Target, peptide-methionine (R)-S-oxide reductase: MTSYPVQKTPQEWQAILTPEQYRILRLKGTEPPGSGVYDKHYPSKGIYRCAGCDAPLYKASHKFSSGCGWPAYYDCIPGAVERHEDRSHGMVRTEIVCARCGGHLGHVFKGEGFPTPTDERHCVNSISLRFTEDEEEAGEGKKDEEGENKA

Starting minibinder: QRRRRLVEYTFKSARELYDFFLEFMKNGGEVADFEPYSSPRLKKMTDKQLDKYFKENGFDYKLPVYVN

Structure prediction before any mutation:
Amino acid sequence: MTSYPVQKTPQEWQAILTPEQYRILRLKGTEPPGSGVYDKHYPSKGIYRCAGCDAPLYKASHKFSSGCGWPAYYDCIPGAVERHEDRSHGMVRTEIVCARCGGHLGHVFKGEGFPTPTDERHCVNSISLRFTEDEEEAGEGKKDEEGENKA
Amino acid sequence: QRRRRLVEYTFKSARELYDFFLEFMKNGGEVADFEPYSSPRLKKMTDKQLDKYFKENGFDYKLPVYVN
């Protein structure tokens, strides 16, 4: 996708993101290894969402322990991330971004042989994410209350 | 404050890069964006497996490091 469903000017992003969120999501920064709130975070359920646009990106069940210093996911919610070639810093990597807003998430690597269902590691900045337990799939439990909305 | 220069080293193979990376880090060096090489799985790879890993991921045998 060459244009994203959610588009904001740099100023609009800066109005809703913290400076560190902006540095990572929009300027493609990387948090220090081991520093992220989700690095050693292994909930039984819930959704990791884009910190910029709130799009669901990863389920708790996608997360695994890699020992690499960043949150690691072996898969994503279908259609949630987009991949681009990244030639920064003198190496070629596969960048992953939020498919909805283009926010930088990190990079994906393959062929490492982790005992997971896929051959991939999405290596993601915690600062690009916001975790919630009350997702649509997380089983927030919804109720049918007759006559609640009469419009 | 921190005065660091980013310098790019080029290698002929994945093994040369990875061995340099391990020694550089062991001596207190700092590598930019080292997450591809931080996986403990790489330590078990043969030279052929390591070259395959680099090719599958599109790495071009360059390693950016900080120097001062």

Every structure here, and every gain, loss or tie in binding, is computed rather than measured.

## Trial 1: K62Y

Problem: Is the K62Y variant predicted to bind worse than its parent, the starting design?

Solution: No, it is about equivalent, so the parent stays. On the binder's second strand, K62 only grazes target G90 and M91, and tyrosine likewise grazes H89 and M91. The hydrogen bond from binder E35 to target H107 disappears without apparent cost.

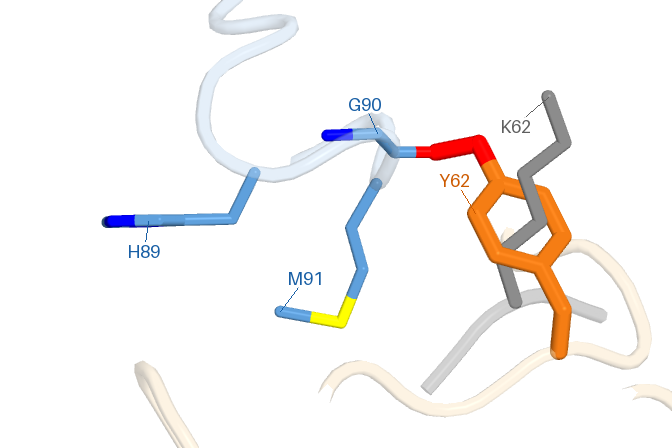
K62Y near target H89, G90 and M91, with the old side chain gray, the new one orange and target residues blue. Only one of the repeated predictions is pictured each time, with dashes for its possible hydrogen bonds; the text follows the consensus of the predictions, so the two can differ.

## Trial 2: N57L

Problem: If I introduce N57L, does predicted binding go down?

Solution: Yes, it drops, and N57 stays. This helix 4 residue lies against target F109 and K110 and hydrogen-bonds to the K110 backbone. Leucine is similar in size but cannot make that bond, a plausible cause, though the variant cannot be reliably placed.

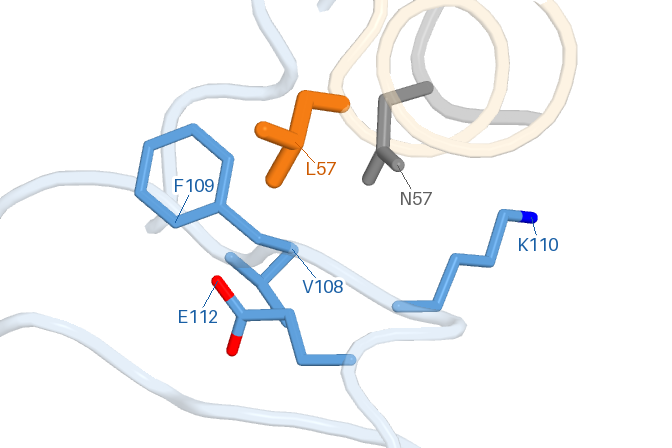
N57L, overlaid on the parent's pose, near target V108, F109, K110 and E112.

## Trial 3: S38I

Problem: Does the S38I variant retain less predicted affinity than the parent?

Solution: No, it retains about the same, and the parent stands. Isoleucine in helix 2 still touches target C68 but loses serine's hydrogen bond to its backbone. Binder E35 again loses its bond to target H107, so neither bond looks essential.

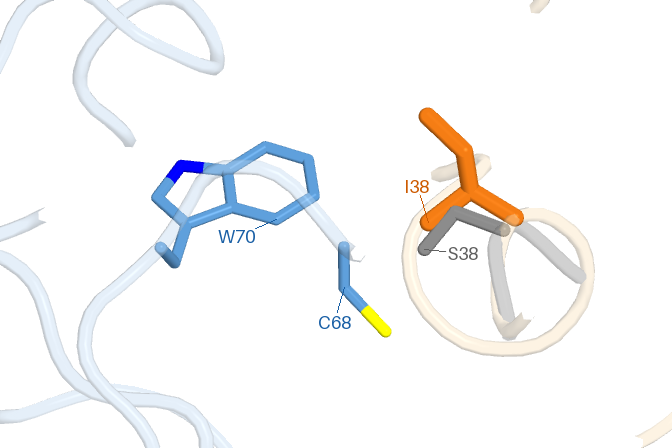
S38I beside target C68 and W70.

## Trial 4: N57S

Problem: Is the N57S variant expected to bind worse than the parent?

Solution: Yes, far worse, and it is discarded. No dependable pose emerges. Serine can hydrogen-bond, but may be too short to reach the target K110 backbone or cover F109 as asparagine does.

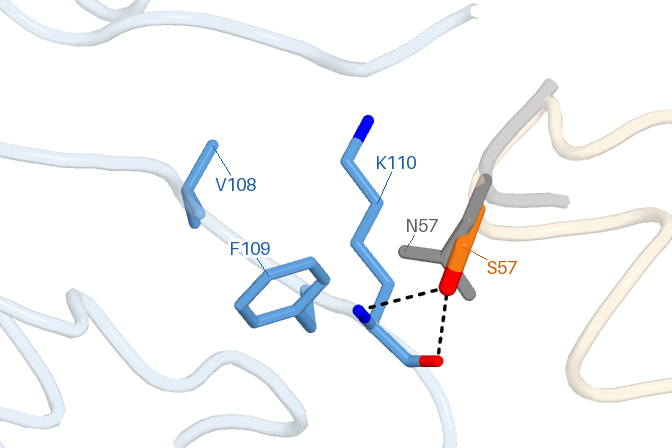
N57S with target V108, F109 and K110.

## Trial 5: Y53W

Problem: If I introduce Y53W, does modelled binding fall?

Solution: Yes, it falls, so Y53 remains. From helix 4, it rests against target K110 and E112 and hydrogen-bonds to E112. Tryptophan is bulkier and lacks the hydroxyl, which may spoil that fit, but its placement is uncertain.

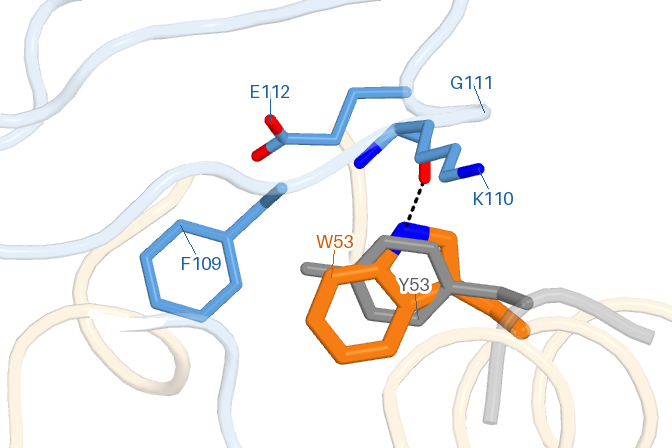
Y53W near target F109, K110, G111 and E112.

## Trial 6: N57Q

Problem: Does the N57Q variant hold less computed affinity than the parent?

Solution: Yes, it holds less and is set aside. Glutamine keeps the amide but adds a methylene, perhaps misaligning the bond to the target K110 backbone. Without a trustworthy pose, this remains an inference.

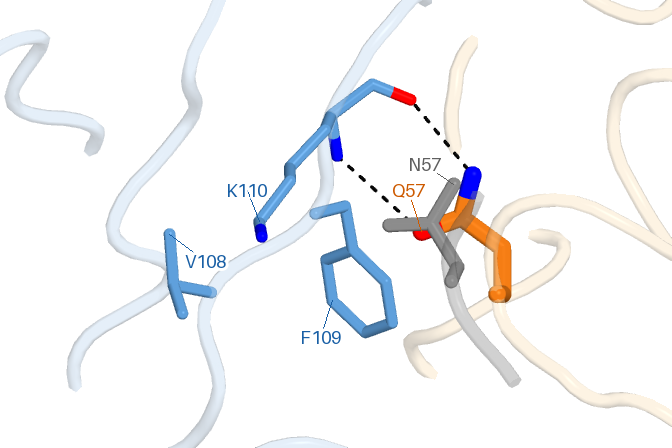
N57Q beside target V108, F109 and K110.

## Trial 7: P36A

Problem: Is the P36A variant predicted to bind worse than the parent?

Solution: No, it is far better and becomes the parent. In helix 2, proline contacts target M91 and F109, whereas alanine keeps only F109. Binder D33 also stops packing against target H89. These losses do not explain the gain. Possibly, removing the ring and restoring a backbone NH lets the helix settle better.

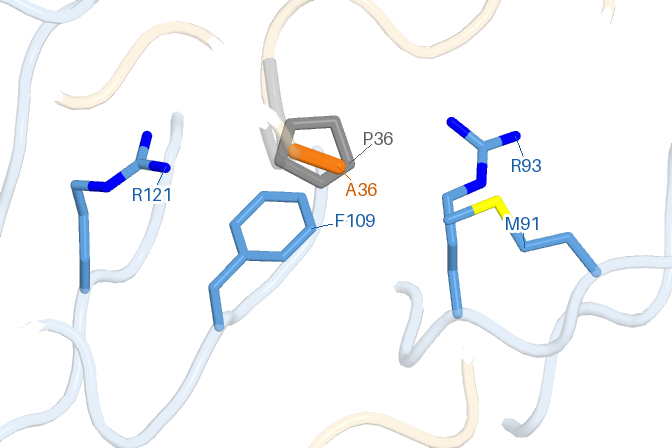
P36A among target M91, R93, F109 and R121.

## Trial 8: D60T

Problem: If I introduce D60T, does predicted binding go down?

Solution: No, it holds roughly steady, and the parent is unchanged. This loop aspartate skims target G90 and M91, and threonine skims only G90, so its charge probably matters little.

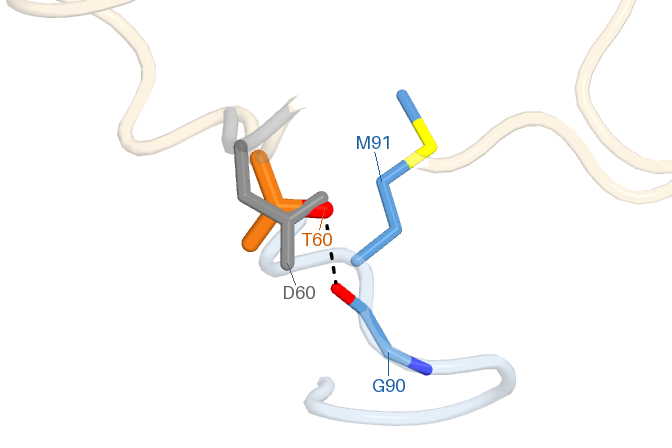
D60T near target G90 and M91.

## Trial 9: M45Y

Problem: Does the M45Y variant retain less modelled affinity than the parent?

Solution: Yes, far less, so M45 stays. This loop methionine leans on target E112, while tyrosine instead hydrogen-bonds to the G111 backbone. Binder S39 and R41 lose their packing against target F114 and E112, respectively. The new bond apparently cannot repay that disruption.

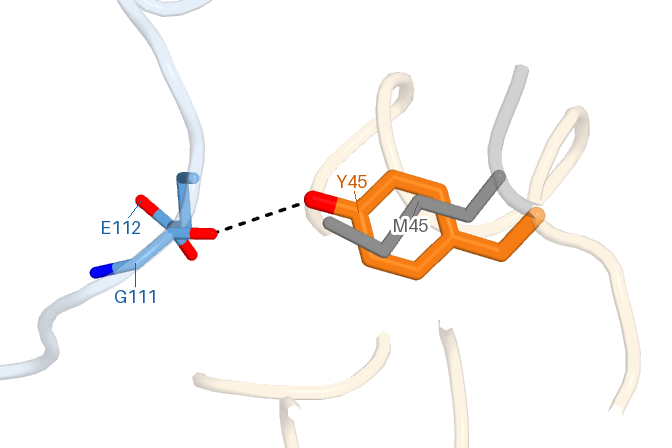
M45Y beside target G111 and E112.

## Trial 10: D33A

Problem: Is the D33A variant expected to bind worse than the parent?

Solution: No, it is better and is carried forward. Alanine preserves this loop position's packing against target M91 and R93 but gives up the salt bridge to R93. That bridge may not have covered the cost of stripping water from aspartate, especially as binder E35 already pairs with R93.

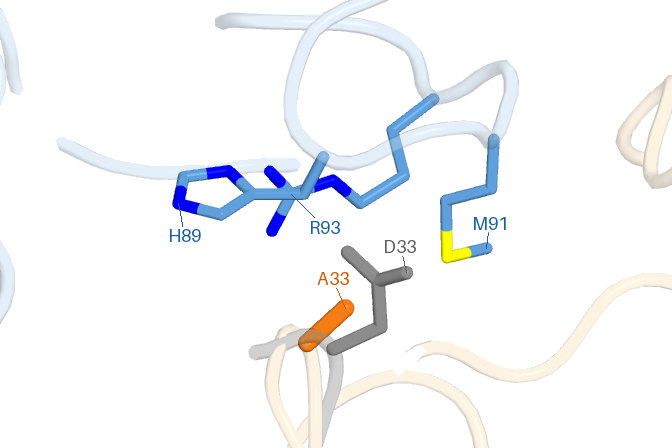
D33A with target H89, M91 and R93.

## Trial 11: A33P

Problem: If I introduce A33P, does computed binding decline?

Solution: Yes, steeply, and A33 is kept. Proline only brushes target M91 and R93, where alanine sits snugly. Binder P64 gains contact with M91, but binder S38 and S39 let go of target C68 and F114. Proline's restricted backbone may displace the neighboring helix.

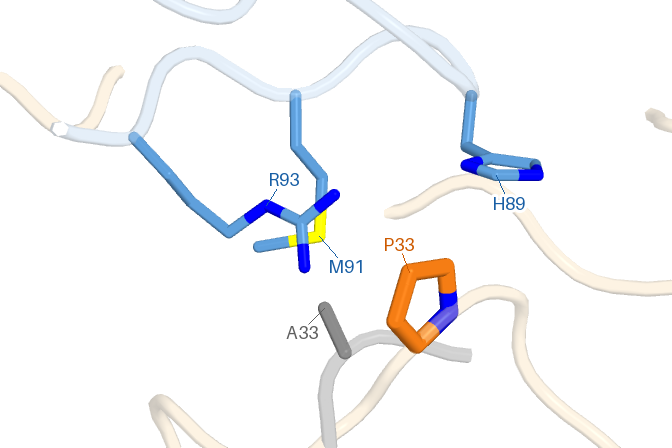
A33P near target H89, M91 and R93.

## Trial 12: Y53H

Problem: Does the Y53H variant retain less predicted affinity than the parent?

Solution: Yes, it retains less and is dropped. Histidine still touches target E112 and gains a hydrogen bond to the K110 backbone, but loses the E112 bond and the K110 packing. Together with Y53W, this suggests that tyrosine's reach and hydroxyl matter beyond its aromatic ring.

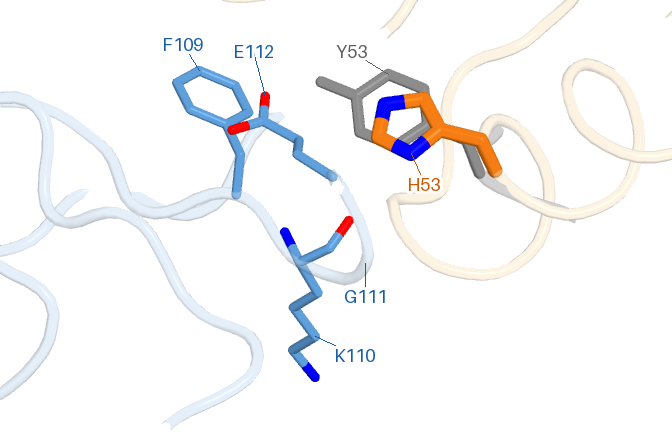
Y53H beside target F109, K110, G111 and E112.

## Trial 13: L42F

Problem: Is the L42F variant modelled to bind worse than the parent?

Solution: Yes, far worse, so L42 remains. Either residue in helix 3 scarcely reaches target E112, so the effect looks indirect. Binder S39 and R41 gain hydrogen bonds to E112, and binder Y53 meets target G111, but Y53 loses its E112 bond and S39 leaves target F114. The larger ring may disturb the binder's own packing.

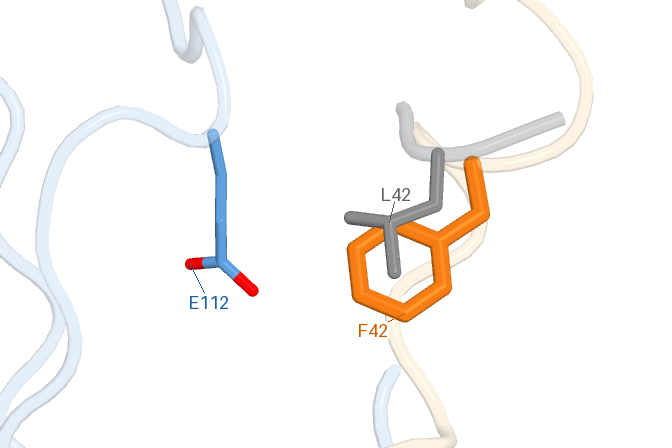
L42F near target E112.

## Trial 14: F59L

Problem: If I introduce F59L, does predicted binding go down?

Solution: No, it goes up, and this variant becomes the parent. Leucine keeps this loop position's contact with target M91 but leaves F109. Binder G58 gains a backbone-to-backbone hydrogen bond with target V92, and binder P64 meets M91. The smaller side chain may let the loop draw closer, outweighing the packing that binder S39 and Y53 lose with target F114 and K110.

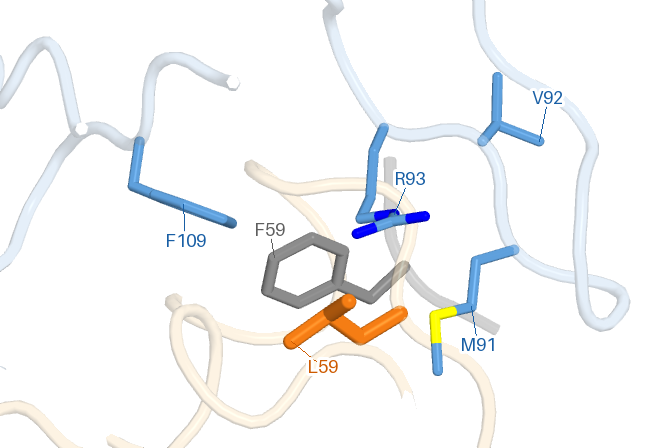
F59L among target M91, V92, R93 and F109.

## Trial 15: N57M

Problem: Does the N57M variant hold less computed affinity than the parent?

Solution: Yes, far less, and N57 stays. The variant's position on the target is unresolved. Methionine might cover target F109 but cannot replace the bond to the K110 backbone. All four replacements suggest a need for an amide at asparagine's exact reach.

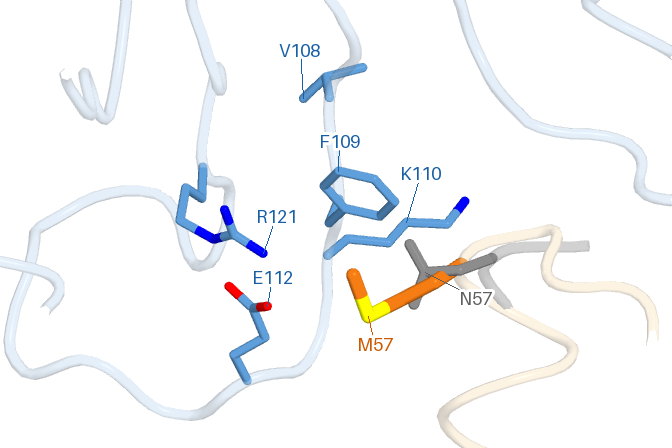
N57M, overlaid on the parent's pose, near target V108, F109, K110, E112 and R121.

## Trial 16: F34V

Problem: Is the F34V variant predicted to bind worse than the parent?

Solution: No, it is about equivalent, and F34 is retained. In helix 2, phenylalanine covers target P33 and W70, while valine reaches only W70. Binder S38 also loses its bond to the target C68 backbone. A smaller hydrophobic contact with W70 seems sufficient.

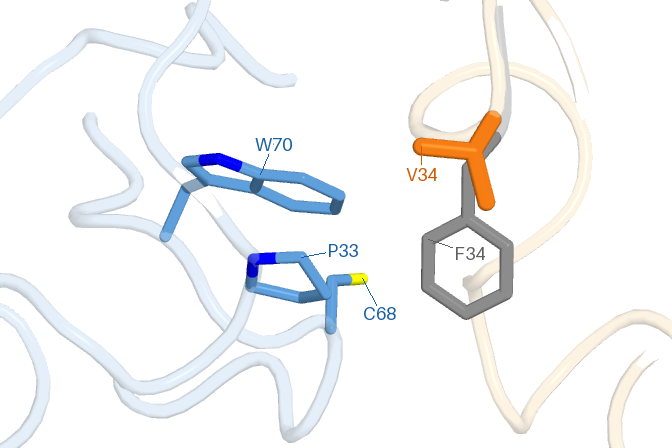
F34V beside target P33, C68 and W70.

## What the predictions favor

The best design carries P36A, D33A and F59L and is predicted to bind far better than the start: QRRRRLVEYTFKSARELYDFFLEFMKNGGEVAAFEAYSSPRLKKMTDKQLDKYFKENGLDYKLPVYVN

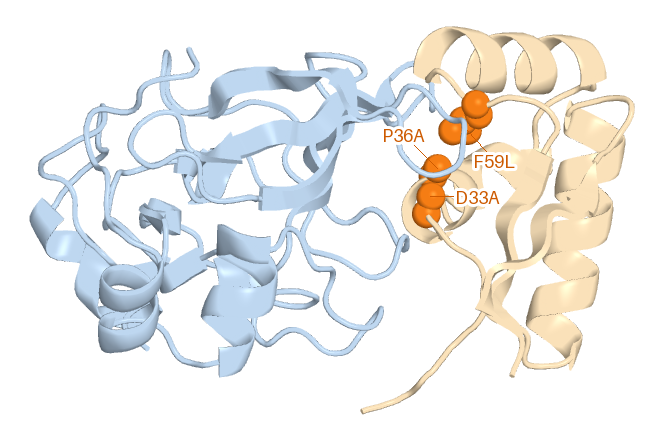
The final complex, with the target pale blue, the binder pale orange and the D33A, P36A and F59L side chains as orange spheres.

Along target F109 to E112, the predictions favor precisely placed polar groups: binder N57 for the K110 backbone and binder Y53 for E112. Around target M91, R93 and F109, they favor compact nonpolar residues: alanine at binder positions 33 and 36, and leucine at 59, with G58 bonding to the target V92 backbone.

Binder E35 reaches target W70, R93, H107, F109, R121 and C123, while binder R41 engages target E112 to F114. Both look central in this confidently modelled interface, though neither is edited. Binder positions 34, 38, 60 and 62 each tolerate the one replacement tried.

The predictions disfavor proline at 33 or 36, aromatic bulk at 42 or 45, and replacing Y53 or N57. An added hydrogen bond is no assurance of improvement when the surrounding contacts shift.